The starting design was an antibody Fv set against an SCP domain-containing protein from Lophotrochozoa.

Target: MGCCYSQIFKSKDLSAFAQKWAEHLAASNSFQHSDCMHKGDRLGENIACKWSSSGGDYSGKEACDQWYSEISKHDFKNEPRATGTGHFTQMVWKGSKEIGVGKAKTSGGKVIVVASYRPAGNLVGSYKENVNPPK

Starting design: VH: QVQLQESGPGLVKPSETLSLTCAVSGHSISSDDSWGWIRQPPGRGLEWIGSIMNLGNTETNPSLKSRATISVDTSKNQFSLKLNSVTAADTAVYYCARGSLLLFVFDYWGQGTLVTVSS VL: DIQLTQSPSFLSASVGDRVTIICRASQGIEKNLAWYQQKPGKAPKLLIYAASKLQSGVPSRFSGSGSGTEFTLTISSLQPEDFATYYCQQDFRPPLTFGQGTKVEIK

Predicted structure:
């Protein structure tokens, strides 16, 4: 799945965590973040969903493009006061070193993608250091 | 507080295109929302027209035979409906609404706008 | 397409009554059912989602139950502001469909 920038590493244990959560969301038909705790570490978490009558798939790349599109609304000069760009800032967060990705489907055709990040991004007071404008 | 407001012509001639815009305030249109159009003919029930997801993925009601197009303009924080080749059967109150991800139920609705299709 | 049929289509009740409305789906939809209230000249308002989960800000006298093909909306003690038309809606599989509505009027 193509959800990362060049400085983040895929992690098997984070992918297992993300997969378990995606399966939970599919089984419960709910939109809810996990407790974001794994082996004592706080995780960052992005969730996306696609629902299609065609029964088409929803890739990690499509989910990442969706999250990244929040860049158009992000204020790089000031500390953010709302969560309107939080998917984007977590994706590009310099301090996050690992990513795990999971995917599940419902019987009604919803496809759910979960990405988990370690260490967690989106820390208040640290956005300028961790979220750089594009070159 | 999220607010949605429909706008567009209240009268459309048969065979022309019905065009409506939904302005969203109090919330930025984002990739983890879905945005829908629902209509209600006078004195009748609700019919889903379609929804846009992921800022570009659309699903429309097959009963409309591909006449409906839904689009989003994030720079204006708006989404739109175009319904081609209208007839008197398309006369209804048109609502825009916000759906949540995974739960394609509508927790915020516009006030509705009546569109009449008549010569 | 998944058809939703509500019963009754119309009912007359008094303040304080317990009111029950049924929604039947033409095929199994698990718990993918929502309930809406609509007053004349107003947009629908979400009451219940996922068959039984109460939307934030909705009074606890409203409850939902059911799964598969049969679902129930219950108002435990009808209030004057509850006289409206009620619709069920499925979000199991596209296209989204609504029931035909149940009008609840004052006796």
């Amino acid at each position: 799945m193509g959800c990362c920038y060049s400085q983040i590493f895929k992690s098997k244990d984070l992918s297992a965590f993300a997969q378990k959560w995606a399966e939970h969301l599919a089984a419960s038909n709910s939109f809810q973040h996990s407790d974001c705790m794994h082996k004592g570490d706080r995780l960052g978490e992005n969730i996306a969903c696609k629902w299609s009558s065609s029964g088409g798939d929803y890739s990690g790349k499509e989910a990442c493009d969706q999250w990244y599109s929040e860049i158009s609304k992000h204020d790089f000069k000031n500390e953010p006061r709302a969560t309107g760009t939080g998917h984007f800032t977590q994706m590009v967060w310099k301090g996050s070193k690992e990513i795990g990705v999971g995917k599940a489907k419902t019987s009604g055709g919803k496809v759910i993608v979960v990405a988990s990040y370690r260490p967690a991004g989106n820390l208040v007071g640290s956005y300028k250091e961790n979220v750089n404008p594009p070159k | 507080q999220v607010q949605l407001q429909e706008s567009g012509p209240g009268l459309v001639k048969p065979s022309e295109t019905l065009s409506l815009t939904c302005a969203v305030s109090g919330h930025s249109i984002s990739s983890d929302d879905s945005w829908g159009w629902i209509r209600q003919p006078p004195g009748r029930g609700l019919e889903w027209i379609g929804s846009i997801m992921n800022l570009g993925n659309t699903e429309t009601n097959p009963s409309l035979k591909s006449r409906a197009t839904i689009s989003v303009d994030t720079s204006k924080n708006q989404f739109s409906l175009k319904l081609n080749s209208v007839t008197a059967a398309d006369t209804a109150v048109y609502y825009c609404a916000r759906g949540s991800l995974l739960l394609f139920v509508f927790d915020y609705w516009g006030q509705g706008t009546l569109v009449t299709v008549s010569s | 397409d998944i058809q939703l049929t509500q019963s009754p289509s119309f009912l007359s009740a008094s303040v304080g009554d317990r009111v029950t409305i049924i929604c039947r789906a033409s095929q199994g939809i698990e718990k993918n059912l929502a309930w809406y209230q609509q007053k004349p000249g107003k947009a629908p308002k979400l009451l219940i989602y996922a068959a039984s989960k109460l939307q934030s800000g909705v009074p606890s006298r409203f409850s939902g139950s059911g799964s598969g093909t049969e679902f129930t909306l219950t108002i435990s003690s009808l209030q004057p502001e509850d006289f409206a038309t009620y619709y069920c809606q499925q979000d199991f599989r596209p296209p989204l469909t609504f029931g035909q509505g149940t009008k609840v009027e004052i006796k």

Its third heavy-chain loop (CDR-H3) lay on a largely hydrophobic patch that included the target's L25, F31, C49 and I112. CDR-H2 and CDR-L3 flanked the target's W51, and CDR-L3 also reached its K110. All structures and outcomes here were computed, not measured.

Binder residues are marked HC (heavy chain) or LC (light chain), and unmarked residues belong to the target. Numbering is sequential along each chain.

## Mutant 1

HC E59P, HC L103W and HC F104L replaced a glutamate hydrogen-bonded to S52 and S53, a leucine against N29, and a phenylalanine against W51 and K110. Together they seemed to hurt predicted binding badly. No reliable pose emerged, leaving the cause unresolved, although proline could not have supplied the glutamate's hydrogen bonds.

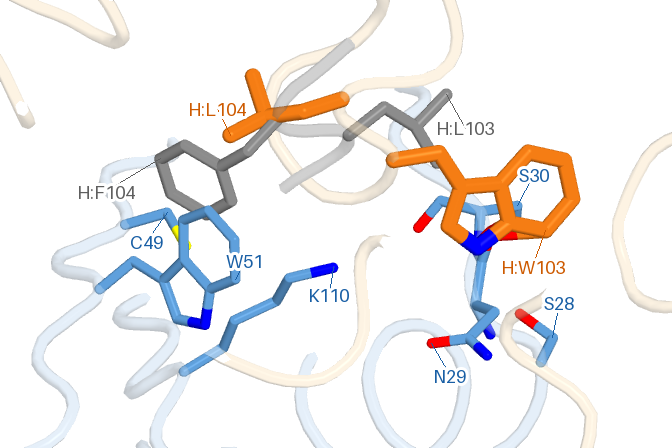
HC L103W and HC F104L near N29, W51 and K110, with old side chains gray, new ones orange and target residues blue. The close-ups each come from a single predicted structure, whose polar contacts are dashed; a bond that most other predictions lack is treated as absent in the text.

## Mutant 2

HC E59D shortened the partner of S52 and S53, while HC L103G and LC F92A removed side chains resting on N29 and on S107 and G108, respectively. Predicted binding was greatly diminished. The complex could not be modelled with confidence, perhaps because so much contact surface went at once.

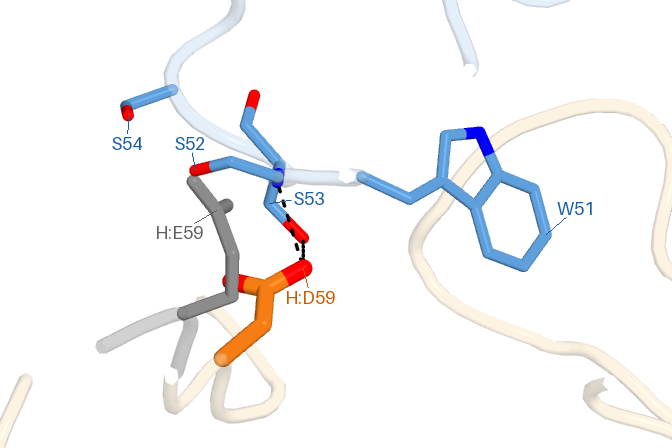
HC E59D beside W51, S52 and S53.

## Mutant 3

HC D32A, HC L102Y and LC R93F altered a contact with H87, a leucine nestled among L25, F31, C49 and I112, and a hydrogen bond to the S107 backbone. When they entered the parent sequence, predicted binding weakened. The pose was uncertain; tyrosine may have been too large for the leucine's niche.

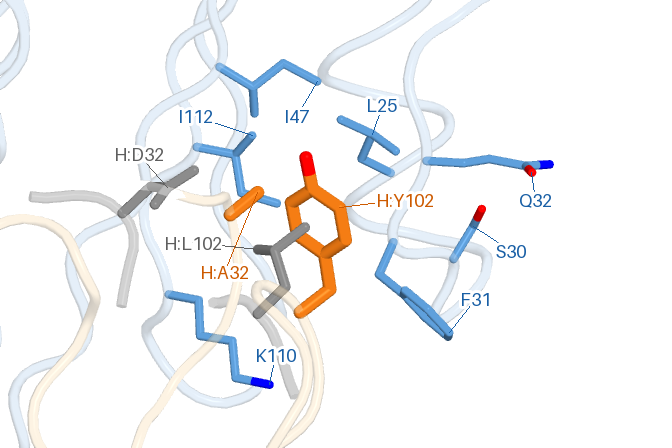
HC L102Y and HC D32A with L25, F31 and I112.

## Mutant 4

HC N54D charged a residue hydrogen-bonded to Q66, and HC L101S replaced a leucine lying on F31, A48 and C49. The pair appeared to hurt predicted binding. The aspartate found hydrogen bonds to Y58 and the C49 backbone, but the serine only grazed F31, and bonds to K73 and S53 disappeared elsewhere. The new polar contacts probably could not repay those losses.

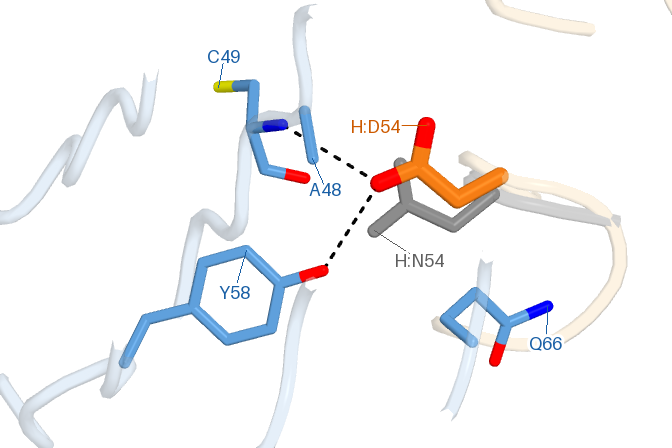
HC N54D near C49, Y58 and Q66, with the old binder laid onto the new pose.

## Mutant 5

HC I29Y, HC N54G and LC P94R changed residues that met K73 through the backbone, bonded to Q66, and rested on W51 and S53, respectively. Modelled binding was diminished. With no dependable pose, the contacts offered no explanation.

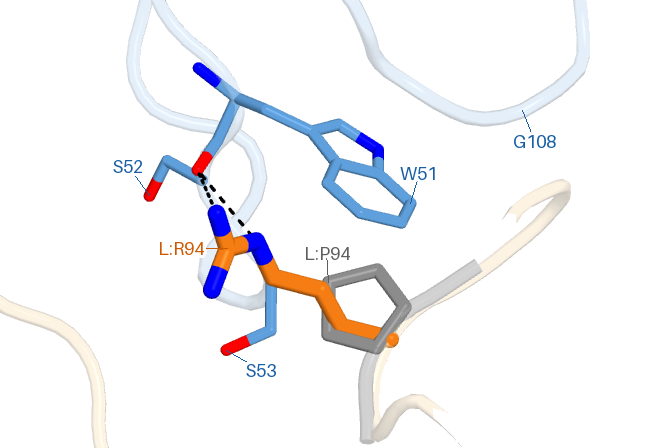
LC P94R beside W51 and S53.

## Mutant 6

LC E30Y, LC N32K and LC R93V replaced hydrogen-bond partners of S107, N29 and the S107 backbone. Their introduction sharply weakened predicted binding. No convincing pose remained, possibly because this polar edge needed its original donors and acceptors.

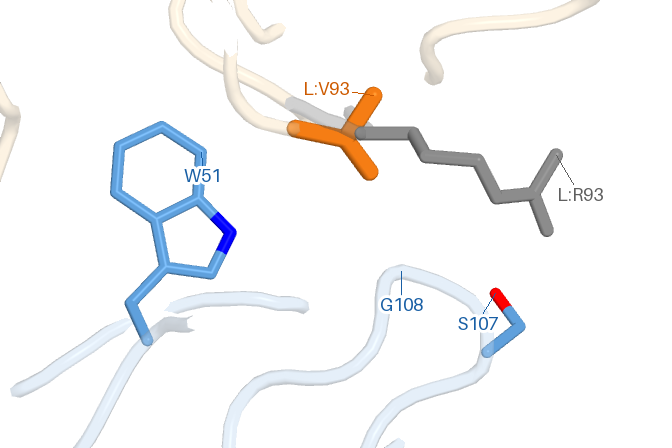
LC R93V near S107 and G108.

## Mutant 7

LC P94S alone replaced the proline against W51 and S53. It seemed to help predicted binding. The serine kept the same neighbours, while HC N57 gained hydrogen bonds to Q66 and the C49 backbone and HC E59 lost its bond to S52. The benefit may have been indirect, with a more flexible loop letting the Fv settle differently. This mutant became the parent sequence.

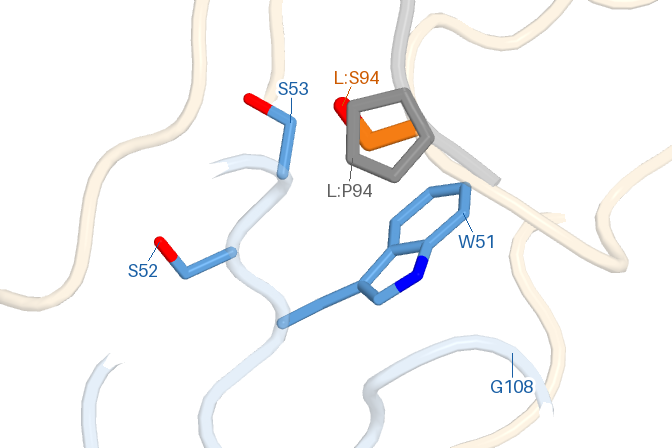
LC P94S beside W51 and S53.

## Mutant 8

HC L102I reshaped the leucine among L25, F31, C49 and I112, and HC L103R replaced the one against N29 and S30. Predicted binding was enhanced. The isoleucine retained the hydrophobic niche and the backbone bond to K110, and also reached N29. The arginine kept its packing and bonded to the S28 backbone, while LC D91 gained a bond to N29. A long polar side chain plausibly suited this rim, although neither substitution was tested alone. Both were carried forward.

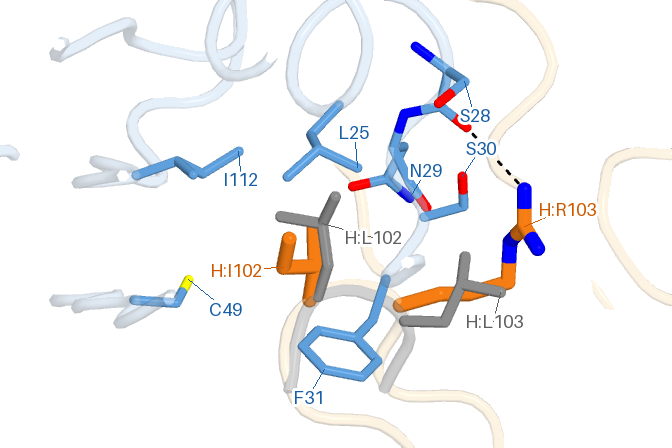
HC L102I and HC L103R with L25, S28, N29, S30 and F31.

## Mutant 9

HC L101S, LC E30G and LC N32D altered the leucine now spanning F31, I47, A48 and C49, and the partners of S107 and N29. In the parent sequence, they greatly weakened predicted binding. The serine reached only F31 and the glycine made no lasting contact, though the aspartate still bonded to N29. HC M53 also lost its packing on K50 and W51. As in mutant 4, serine seemed too small and polar to cover the patch.

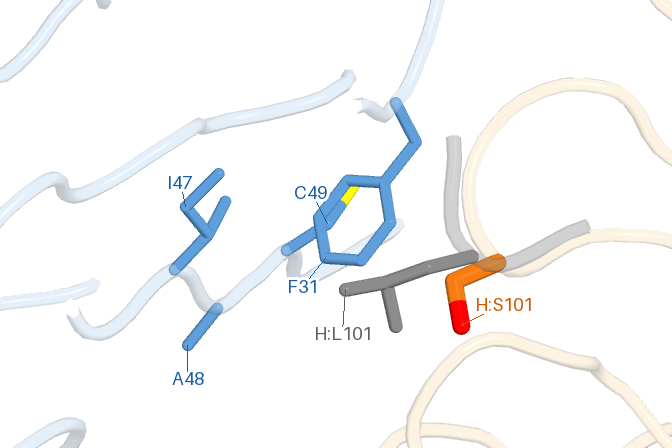
HC L101S with F31, I47, A48 and C49.

## Mutant 10

HC S31G removed a side chain with no steady contact, HC S100D replaced one brushing F31, and HC F104M replaced the ring against W51 and K110. The combination appeared to help predicted binding. The aspartate packed on F31 and bonded to its backbone, the methionine retained W51, and the glycine skimmed H87. The new backbone bond may have outweighed the loss of that between HC R103 and S28, but credit could not be assigned separately. All three joined the parent sequence.

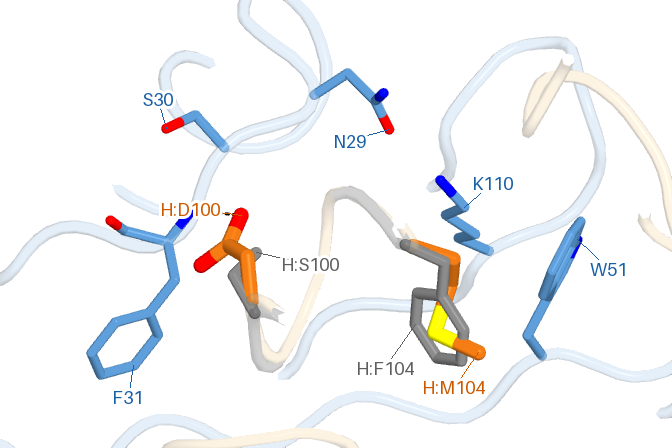
HC F104M and HC S100D with F31, W51 and K110.

## Mutant 11

HC D32G removed a side chain touching F31 and bonded to H87, while LC S94R and LC L96R replaced neighbours of W51. Computed binding was greatly diminished. No pose was trustworthy; two bulky cations may have crowded the tryptophan.

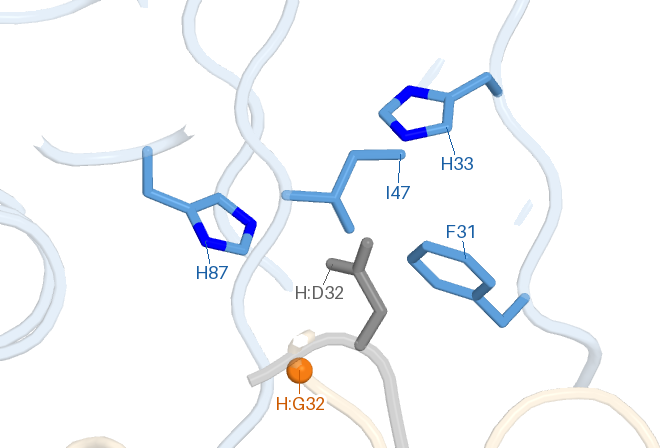
HC D32G near F31 and H87, with the mutant laid onto the earlier design's pose.

## Mutant 12

HC M104F restored the ring beside W51, and LC D91W replaced an aspartate that bonded to N29 and held K110 by a salt bridge and a backbone hydrogen bond. With these introduced, predicted binding weakened sharply. The phenylalanine packed on N29, W51 and K110, but the new tryptophan touched only W51, and HC D32 and HC D100 left F31. Since earlier parent sequences had accommodated the phenylalanine, losing the aspartate was the likelier cause.

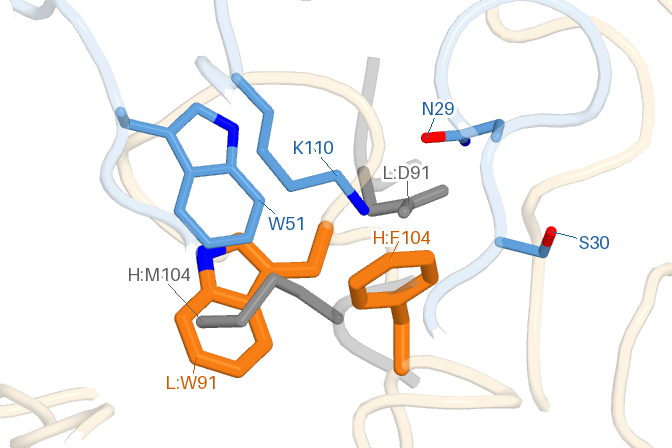
HC M104F and LC D91W with N29, W51 and K110.

## Mutant 13

HC G31P replaced the glycine skimming H87, and HC L101V shortened the leucine spanning F31, I47, A48 and C49. They seemed to hurt predicted binding severely. Proline packed on E70 and H87, but valine no longer reached I47 or A48. HC N57 lost its bonds to Y58 and Q66, and HC D100 its bond to F31. Either shorter reach or a stiffened CDR-H1 could have disturbed the fit.

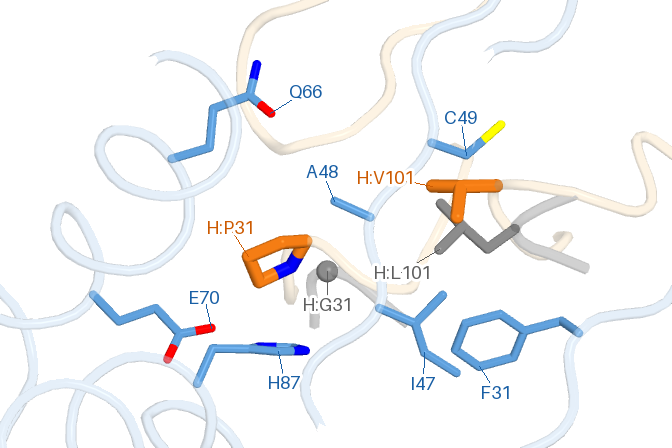
HC L101V and HC G31P with F31, I47, A48, E70 and H87.

## Mutant 14

HC G31S and HC M104F restored the starting residues near H87 and W51, while HC D100K reversed the charge of the residue bonded to the F31 backbone. Predicted binding was greatly diminished. The phenylalanine regained K110, but neither serine nor lysine held a steady contact, and HC L101 slipped off F31. Lysine, the only difference from mutant 8, was the likely liability, since its side chain could not accept a hydrogen bond.

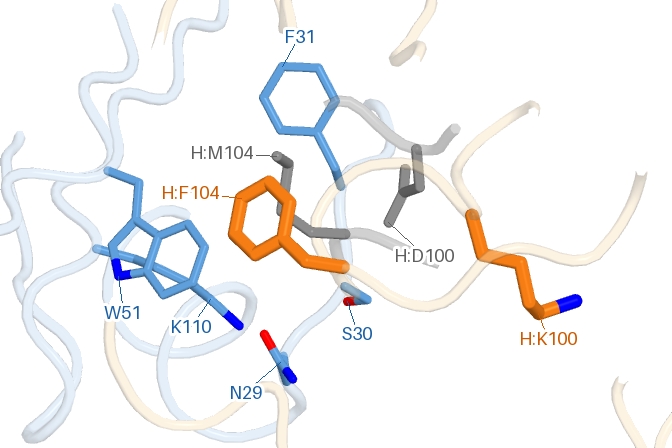
HC M104F and HC D100K with F31, W51 and K110.

## Mutant 15

HC N54L replaced an asparagine now bonded to Y58 and the C49 backbone, and HC M104N replaced the methionine on W51. Introducing them weakened modelled binding. The new asparagine still touched W51, but the leucine scarcely met Q66. HC N57 lost its bonds to C49, Y58 and Q66 as HC L55 moved in. This corner apparently preferred polar side chains.

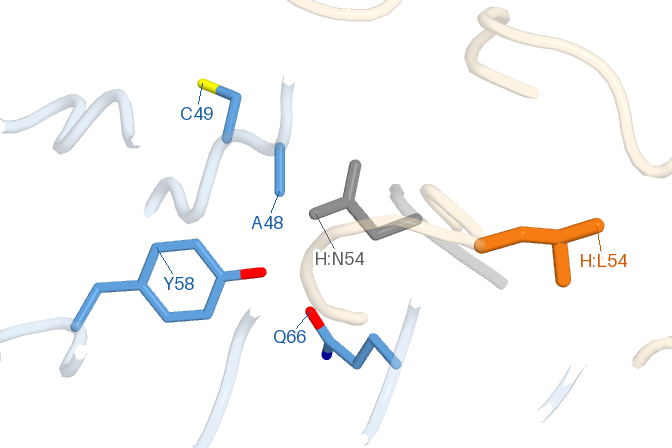
HC N54L with C49, Y58 and Q66.

## Mutant 16

LC F92R alone replaced the ring lying on S107 and G108. It appeared to hurt predicted binding. Arginine bonded to S107, but the packing vanished, as did the bond from LC E30 to that serine. A flat ring probably covered this loop better than a flexible cation.

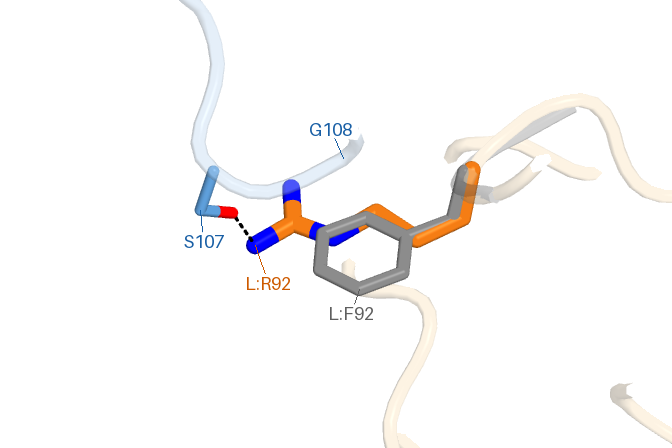
LC F92R beside S107 and G108.

## The final design

Mutant 10 was the best overall, with a confidently modelled interface and predicted binding far above the start. It carried HC S31G, HC S100D, HC L102I, HC L103R, HC F104M and LC P94S.

Final sequence: VH: QVQLQESGPGLVKPSETLSLTCAVSGHSISGDDSWGWIRQPPGRGLEWIGSIMNLGNTETNPSLKSRATISVDTSKNQFSLKLNSVTAADTAVYYCARGDLIRMVFDYWGQGTLVTVSS VL: DIQLTQSPSFLSASVGDRVTIICRASQGIEKNLAWYQQKPGKAPKLLIYAASKLQSGVPSRFSGSGSGTEFTLTISSLQPEDFATYYCQQDFRSPLTFGQGTKVEIK

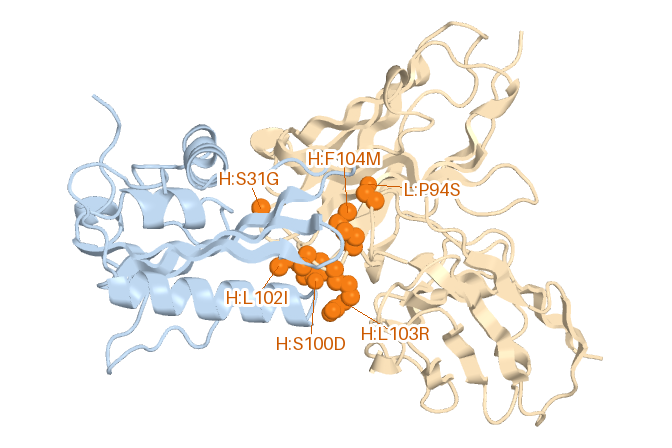
The final complex, with the target pale blue, the binder pale orange and side chains differing from the start as orange spheres.

## What the target wanted

The predictions favored an aliphatic centre on the patch around F31 and C49, with leucine at HC 101 and isoleucine or leucine at HC 102. Beside W51, they favored methionine at HC 104, serine at LC 94 and the original leucine at LC 96, with phenylalanine at LC 92 covering S107 and G108.

Around this centre they favored polar partners: HC D100 for the F31 backbone, HC D32 for H87, HC R103 for S30, HC N54 and HC N57 for C49, Y58 and Q66, HC E59 for S53, and LC D91 for K110 and N29.

They disfavored mutants that shrank HC 101, enlarged HC 102, placed arginine at LC 92, 94 or 96 or lysine at HC 100, or removed the salt bridge to K110. Only the preferences at LC 92 and for serine over proline at LC 94 rested on single substitutions; the rest were inferred from combinations and modelled contacts.